# Changing a minibinder against a Parvarchaeum NERD domain protein

The target is a NERD domain-containing protein from Parvarchaeum, possibly one domain of it. The site studied combines helical surface with neighbouring strands and loops, and the binder is a 75-residue helical miniprotein. All structures and binding effects here are computed, and none is measured.

Target sequence: MAYFYVEPDKKKVDWKKFENDAAEVFEAFDYEVNRDVRFKTTRRFQIDFIASNEKRIFFIDCKDHSYIPPEKEYEFAKMQLLRAKNFKKLKTDSNQKNIIMLVTKYKTNSLLMHKAGIGSILSVDYESLPELLRNIHLYEDELFTF

Starting binder, the first lead: SEEEIRERLRQAKLAALQAHMGLISARARFGNPEYKREFERVHGHSLERQAARYLAQMEEHRREVAELEAELAAQ

Predicted starting complex, target first:
Amino acid sequence: MAYFYVEPDKKKVDWKKFENDAAEVFEAFDYEVNRDVRFKTTRRFQIDFIASNEKRIFFIDCKDHSYIPPEKEYEFAKMQLLRAKNFKKLKTDSNQKNIIMLVTKYKTNSLLMHKAGIGSILSVDYESLPELLRNIHLYEDELFTF
Amino acid sequence: SEEEIRERLRQAKLAALQAHMGLISARARFGNPEYKREFERVHGHSLERQAARYLAQMEEHRREVAELEAELAAQ
């Protein structure tokens, strides 16, 4: 026998399932999804997944907390921006719009404003994600991009 | 001024987006009776009523966007 069933680590599987479920929504909207993106510039970084098409690149960070204080949510968005900017250092420029998004399992939708007014970052709950993606073209010019 | 109109336009578009996100979130949960009961217990009104409020807010802000775009075009 070249293989035997080995029980997976349930804790790790549960976390990966939510990330994969969110990624599959983007795939259903014809985005190409790259999962668990790891890279190094000044230090090592990891992005939950990157979803791209001809118009847009989404840099996704998934959060499964039932409650996220506003200041913590802002910190999550800042860290995702840092990851995304570092990822782009390794890539050739493109015409796609770069969008930061938090995807939450439980916390409901919110719109995160940088205090300096540089644009808005989406925090989107999983159940809302399909309808948001269907309507993204109506609002993408108001979203923070880099 | 034109700059003042453009800032008001930006703010109206963001307000419309915020209301739209609230509407989407509420509607996504219409089929979840446990969520709806808890929502009503906590907020003192139905989830459907909340969605109607978000819809009204979104429509108000989109009307404002249209008015400001017309005003800007007249510059």

Initially, binder helix 1 lies across target Leu111 and Tyr139, with salt bridges to Asp125 and Glu142 on either side. Below, residues numbered above 100 belong to the target and all others to the binder.

## Mutant 1

Versus the current lead, p.Met21Leu + p.Arg29Gln is probably the weaker binder. In helix 1, Met21 touches target Asn109, Ser110, Leu111 and Leu122, whereas the shorter, branched leucine keeps only Leu122. Neutral Gln29 rests against Lys107 but cannot reproduce arginine's salt bridge to Asp125. Either loss could matter.

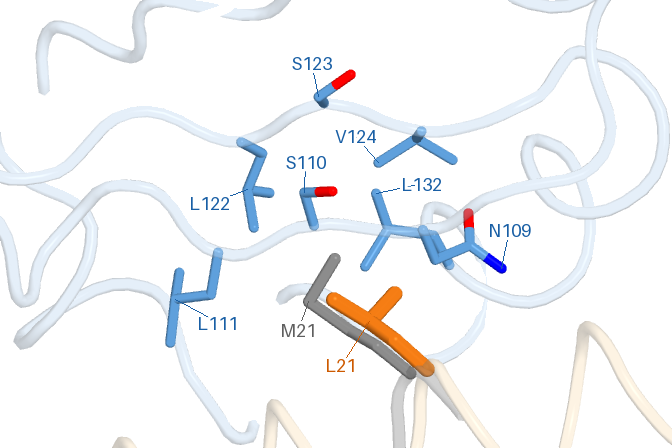
Position p.Met21Leu near target Asn109, Leu111 and Leu122, with the old side chain gray, the new orange and target residues blue. Throughout, dashed lines are the polar contacts of just the one model drawn; the description keeps to bonds found in a majority of the models.

## Mutant 2

Following p.Leu17Asn + p.Ala28Leu, the binder is predicted to bind much less tightly. No reliable complex emerges. Asparagine puts a polar amide where Leu17 meets target Leu111 and Tyr139, while leucine adds bulk where Ala28 meets Glu127. Poor burial or crowding could be responsible.

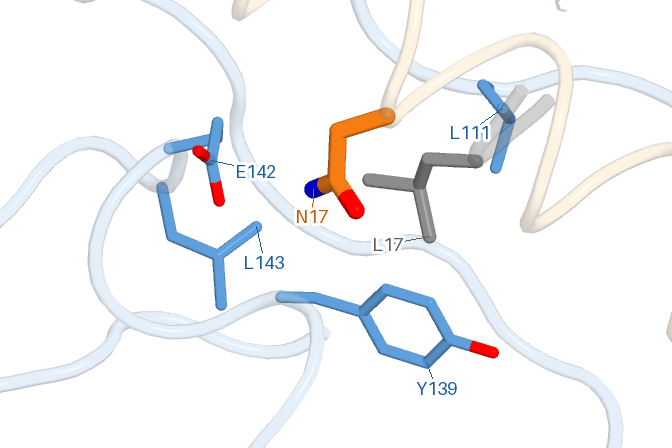
The p.Leu17Asn change with target Leu111, Tyr139 and Leu143.

## Mutant 3

The modelled grip of p.Met21Pro + p.Ala28Val is far looser than before. Its placement is uncertain, so new contacts cannot be assigned. Proline likely distorts helix 1 where Met21 meets the target's Asn109–Leu111 loop, and valine suits a helix less well than alanine.

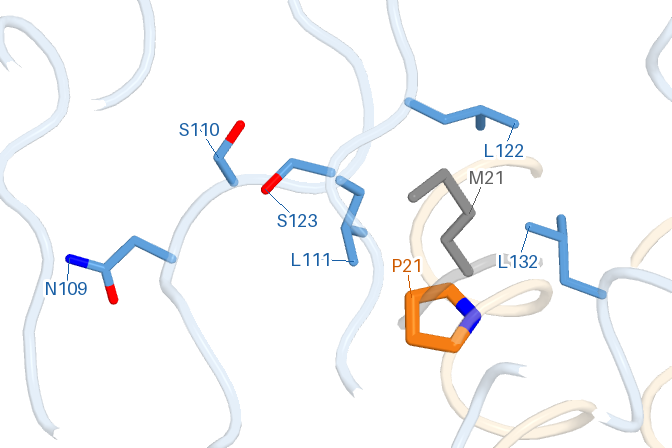
The p.Met21Pro change with target Asn109, Ser110 and Leu111.

## Mutant 4

The p.Ala16Phe + p.His20Gly pair is predicted to leave the binder better able to bind. Ala16 only grazes target Tyr139, but phenylalanine covers Leu138, Tyr139 and Glu142. One helical turn away, glycine gives up histidine's packing on Asn135 and Tyr139 and its hydrogen bond to Tyr139.

Ile24 gains Leu132 and Tyr139, and Arg27 gains Glu131, although Met21 and Ser25 lose some loop contacts. The ring and the vacated space may together let the helix settle against Tyr139. Both changes enter the current lead.

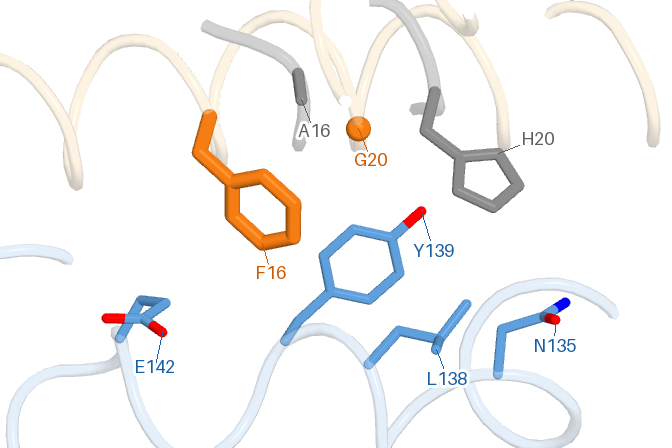
The p.Ala16Phe + p.His20Gly changes with target Asn135, Leu138, Tyr139 and Glu142.

## Mutant 5

Against the current lead, p.Asn32Pro + p.Met58Asp is probably much the weaker binder. It finds no dependable binding position. Met58, in helix 3, lies against target Tyr139, where a carboxylate may be costly to bury. Proline could also reshape the loop in which Asn32 skims Glu127.

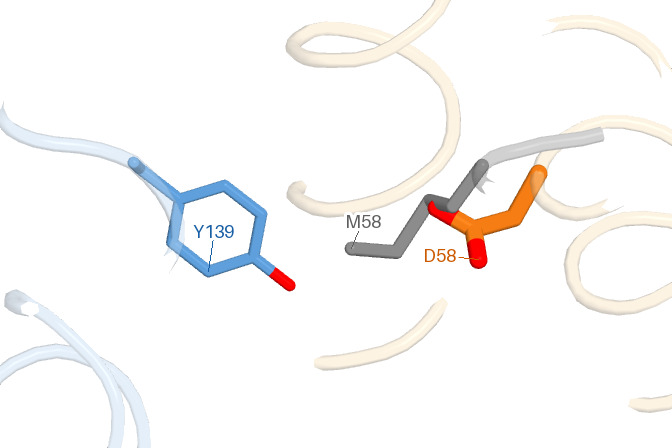
The p.Met58Asp change beside target Tyr139.

## Mutant 6

After p.Leu23Tyr + p.Ala28Glu, binding is expected to be far less tight. The complex cannot be modelled with confidence. Leu23 hardly reaches target Tyr139, but Ala28 sits against Ser128, so glutamate would bring bulk and negative charge near Glu127 and Glu131. Tyrosine's share is unknown.

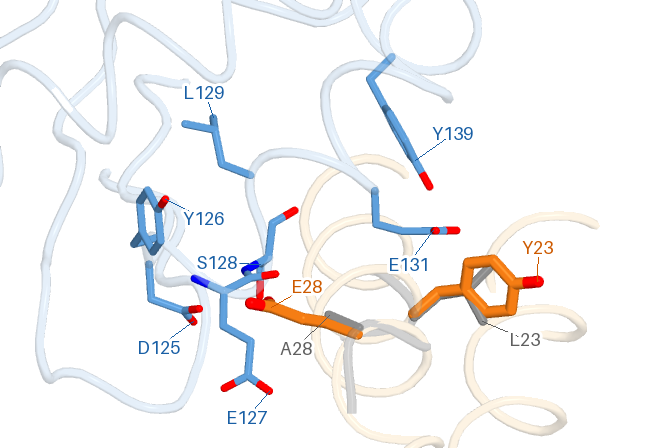
The p.Leu23Tyr + p.Ala28Glu mutant laid onto the earlier design's pose, with target Glu127, Ser128, Glu131 and Tyr139.

## Mutant 7

The predicted grip of p.Leu17Ile + p.Gly20Met is much looser. Isoleucine retains target Tyr139 and Glu142 but trades leucine's contacts with Leu112 and Leu143 for Leu111. Met20 now touches Tyr139, while Phe16 and Ile24 both lose it. Refilling the space at position 20 may displace these neighbours, though the altered branching at 17 could contribute.

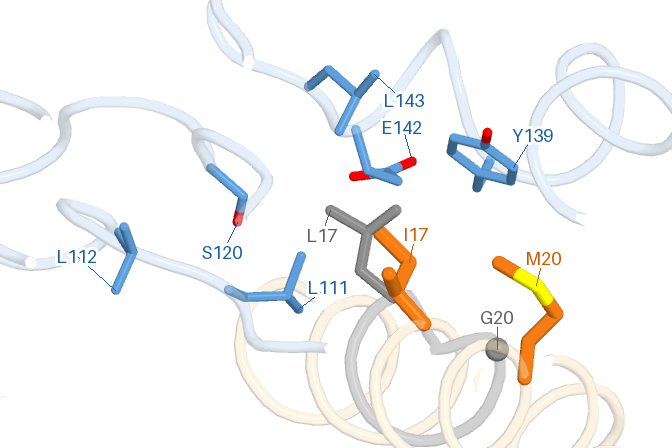
The p.Leu17Ile + p.Gly20Met changes with target Leu111, Leu112, Tyr139 and Leu143.

## Mutant 8

The p.Ile24Thr + p.Tyr35Met pair is predicted to leave the binder far less able to bind. No convincing arrangement forms. Ile24 spans target Ser128, Glu131, Leu132 and Tyr139, a patch that smaller, polar threonine probably fills poorly. Tyr35, in helix 2, has no lasting target contact but might support the fold.

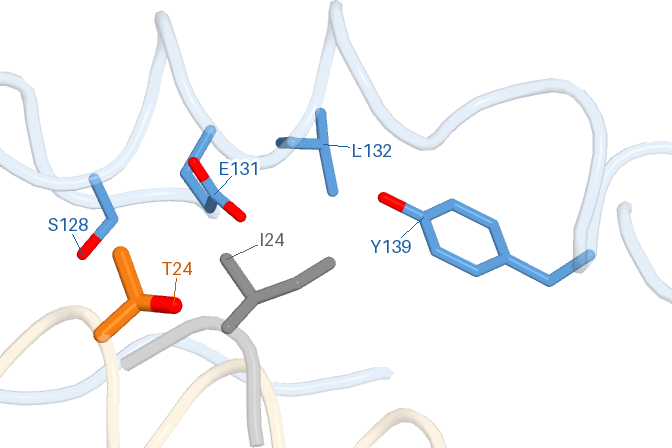
The p.Ile24Thr change with target Ser128, Glu131, Leu132 and Tyr139.

## Mutant 9

Versus the current lead, p.Leu23Trp + p.Ile24Phe is probably a far weaker binder. Yet Trp23 reaches target Asn135 and Leu138, Phe24 adds Asn109 to isoleucine's partners, and Arg27 forms a salt bridge with Glu131. These contacts do not explain the decline; the large rings may fit only with strain.

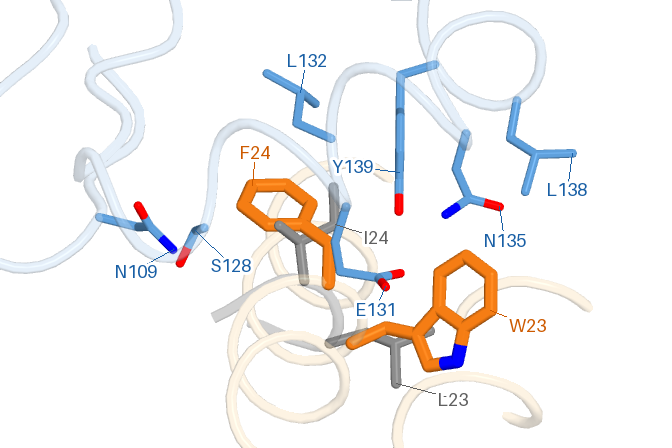
The p.Leu23Trp + p.Ile24Phe changes with target Asn109, Leu132, Asn135 and Leu138.

## Mutant 10

Following p.Lys13Tyr + p.Ile24Phe, the binder is expected to hold the target much less tightly. Its position is unresolved. Tyrosine removes the charge that pairs Lys13, in helix 1, with target Glu142. Phe24 features in another large decline, which casts suspicion on its bulk without isolating it.

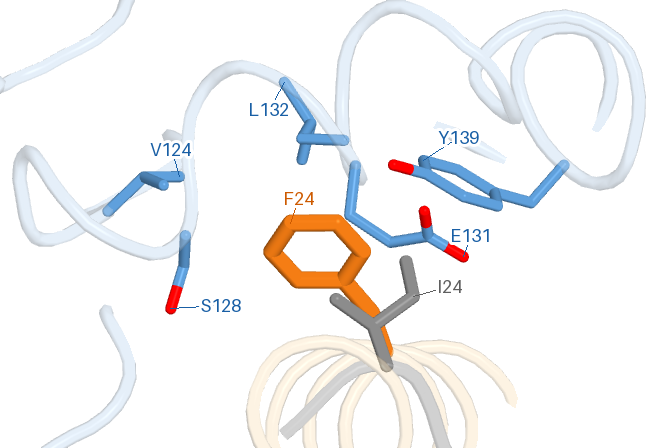
The p.Ile24Phe change with target Ser128, Leu132 and Tyr139.

## Mutant 11

The computed grip of p.Leu17Pro + p.Ile24Thr is far looser than before. Pro17 touches target Leu111 and Glu142 but loses Leu112, Tyr139 and Leu143, and probably disturbs the helix. Thr24 keeps Glu131 and Leu132, exchanging packing on Tyr139 for a hydrogen bond that apparently cannot offset the lost nonpolar contact.

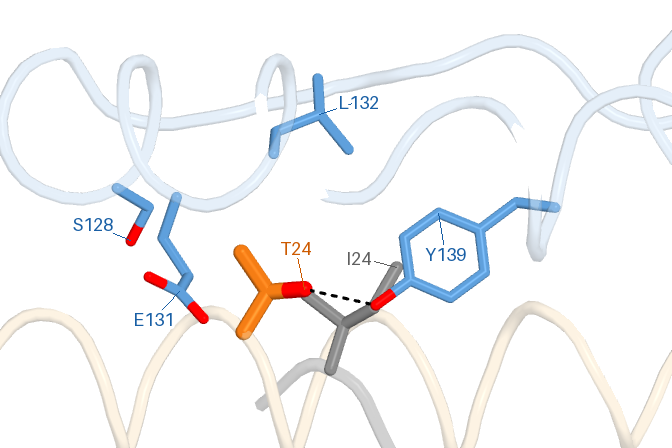
The p.Ile24Thr change with target Glu131, Leu132 and Tyr139.

## Mutant 12

The p.Phe16Trp + p.Met58Ile pair is predicted to leave the binder about as able to bind. Tryptophan covers the same target residues as phenylalanine, Leu138, Tyr139 and Glu142, suggesting that either ring serves. Ile58 largely withdraws from Tyr139, so methionine's contact seems dispensable. Neither change is kept.

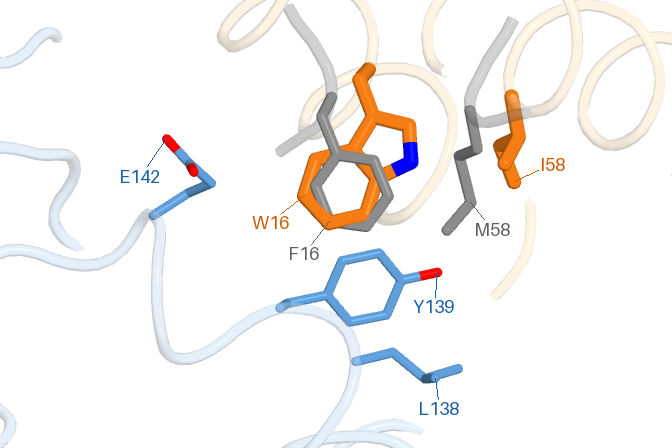
The p.Phe16Trp + p.Met58Ile changes with target Leu138, Tyr139 and Glu142.

## Mutant 13

Compared with the current lead, p.Ser25Gln + p.Glu69Arg is probably the stronger binder. Ser25 hydrogen-bonds to the target's Thr108 backbone, while the longer glutamine lies against Leu111. In helix 3, arginine replaces a glutamate with no stable contact and forms a salt bridge with Glu142. Met21 also gains Leu111 and Leu132, and Arg29 gains Lys107. Fuller packing, better charge pairing or both may help. Both changes are carried forward.

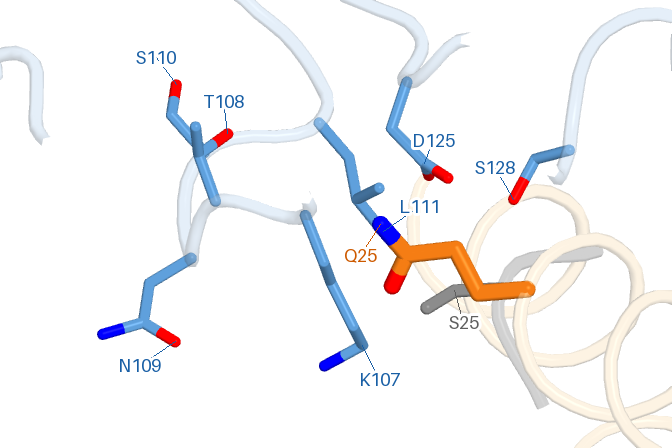
The p.Ser25Gln change with target Lys107, Thr108 and Leu111.

## Mutant 14

Following p.Met58Val + p.Val65Ile, the binder is predicted to bind more tightly. Val58 only brushes target Tyr139, against which methionine packs, and Ile65 loses valine's faint contact with Glu142. The contacts do not account for the gain; helix 3 may fit better within the binder. Both changes join the current lead.

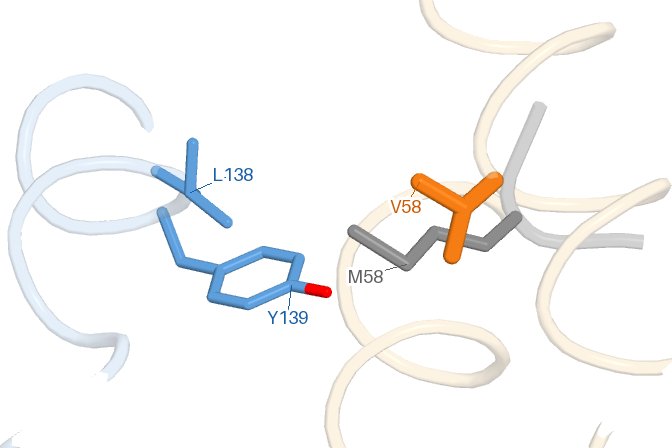
The p.Met58Val change with target Leu138 and Tyr139.

## Mutant 15

The modelled grip of p.Phe16Ile + p.Asn32Ala is much looser. Ile16 still touches target Tyr139 and Glu142, and Ala32 gives up only a marginal contact with Glu127. However, Lys13 loses its salt bridge, Met21 loses Leu112 and Ile24 loses Leu111, despite a new Arg27–Asn135 hydrogen bond. A flat ring at 16 may seat the helix better than a branched chain.

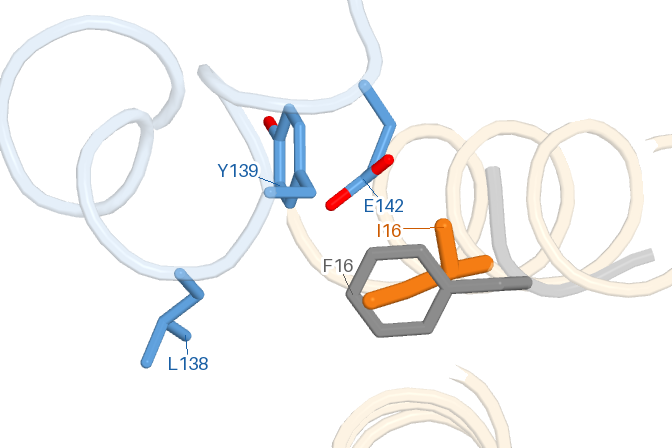
The p.Phe16Ile change with target Leu138, Tyr139 and Glu142.

## Mutant 16

The p.Ala28Ser + p.Arg69Glu pair is expected to leave the binder roughly as able to bind. Small serine preserves alanine's contact with target Ser128. Glu69 gives up the salt bridge to Glu142, suggesting that this bridge matters little and that Gln25 supplies more of the gain in mutant 13, unless serine compensates here. The current lead stays.

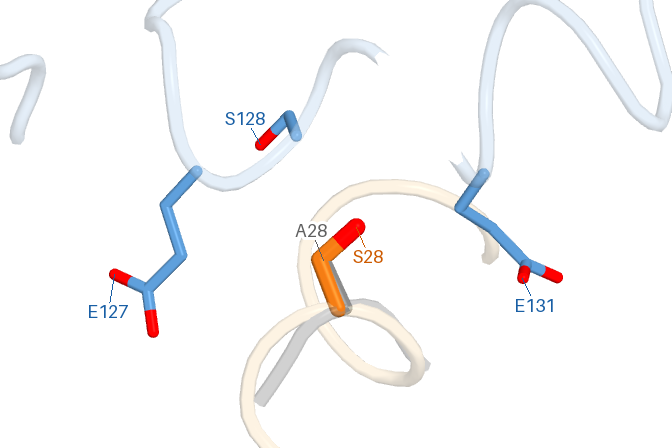
The p.Ala28Ser change with target Glu127, Ser128 and Glu131.

## Mutant 17

Versus the current lead, p.Phe16Ser + p.Met21His is probably much the weaker binder. Serine loses the ring's hold on target Tyr139 and Glu142. His21 keeps Leu111, touches Val124 and hydrogen-bonds to the Ser123 backbone, but abandons Leu112, Leu132 and Tyr139. Lys13's salt bridge and Gln25's hydrogen bond to Thr108 also disappear. Polar side chains seem poor substitutes at these positions.

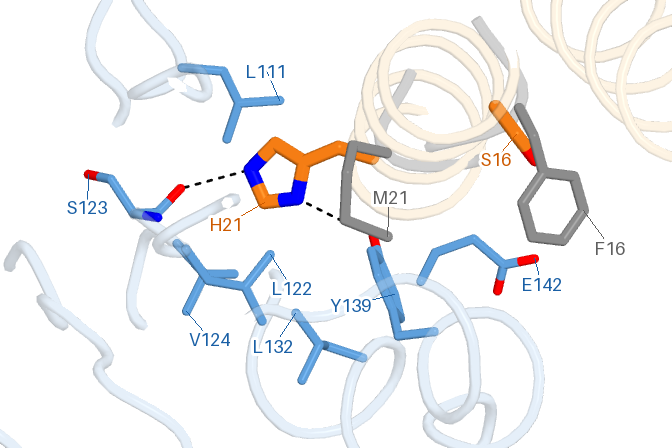
The p.Phe16Ser + p.Met21His changes with target Leu111, Ser123, Leu132 and Tyr139.

## Mutant 18

After p.Ile24Ala + p.Ala28Asn, binding is predicted to be far less tight. No trustworthy binding mode appears. Alanine probably leaves a gap where Ile24 meets target Leu111, Glu131, Leu132 and Tyr139, while asparagine may crowd Ser128.

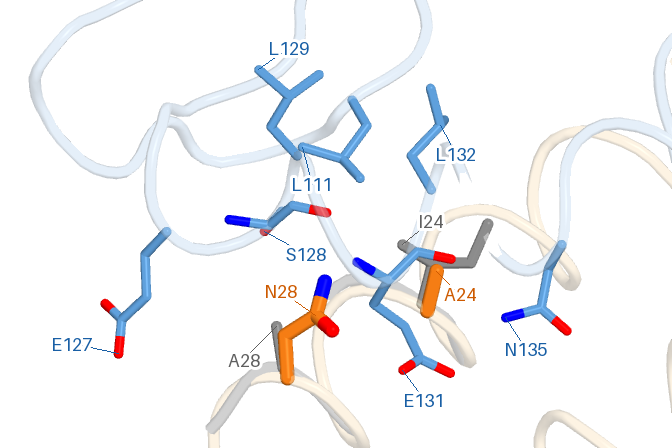
The p.Ile24Ala + p.Ala28Asn mutant laid onto the earlier design's pose, with target Leu111, Ser128 and Leu132.

## Mutant 19

The predicted grip of p.Arg29Lys + p.Arg69Tyr is looser than before. Lysine keeps salt bridges to target Asp125 and Glu127 but loses arginine's hydrogen bond to Ser128 and packing on Lys107. Tyr69 gives up Glu142, and Met21 loses Leu111. Since mutant 16 tolerates losing Arg69, the missing guanidinium group at 29 is the likelier cause.

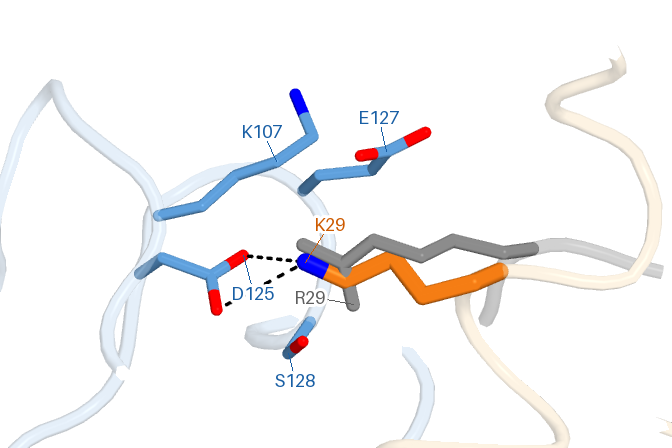
The p.Arg29Lys change with target Lys107, Asp125, Glu127 and Ser128.

## What the target wants from a binder

The best design is mutant 14, carrying p.Ala16Phe + p.His20Gly + p.Ser25Gln + p.Met58Val + p.Val65Ile + p.Glu69Arg. Its interface is modelled with confidence, and its predicted binding is far better than the starting binder's.

Final sequence: SEEEIRERLRQAKLAFLQAGMGLIQARARFGNPEYKREFERVHGHSLERQAARYLAQVEEHRREIAELRAELAAQ

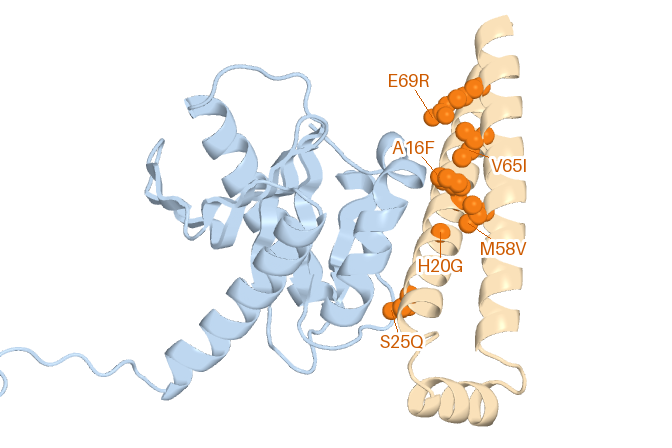
The whole final complex, with the target pale blue, the binder pale orange and side chains that differ from the start as orange spheres.

Because the changes come in pairs, each position's preference is an inference. The predictions favor an unbroken helix 1 with a nonpolar face toward target Tyr139 and the surrounding leucines: an aromatic ring at 16, leucine at 17, flexible methionine at 21 and isoleucine at 24. They favor glycine at 20 alongside that ring, and alanine or serine at 28 against Ser128.

At the edges, they favor Lys13 opposite target Glu142, Gln25 by Thr108 and Leu111, and Arg29 opposite Asp125 and Glu127. Helix 3 appears secondary, with Val58 and Ile65 favored together and Arg69 seemingly optional. The predictions argue against proline in helix 1, polar replacements on its nonpolar face, aspartate at 58, and added bulk at 20, 23, 24 or 28, even when it brings new contacts.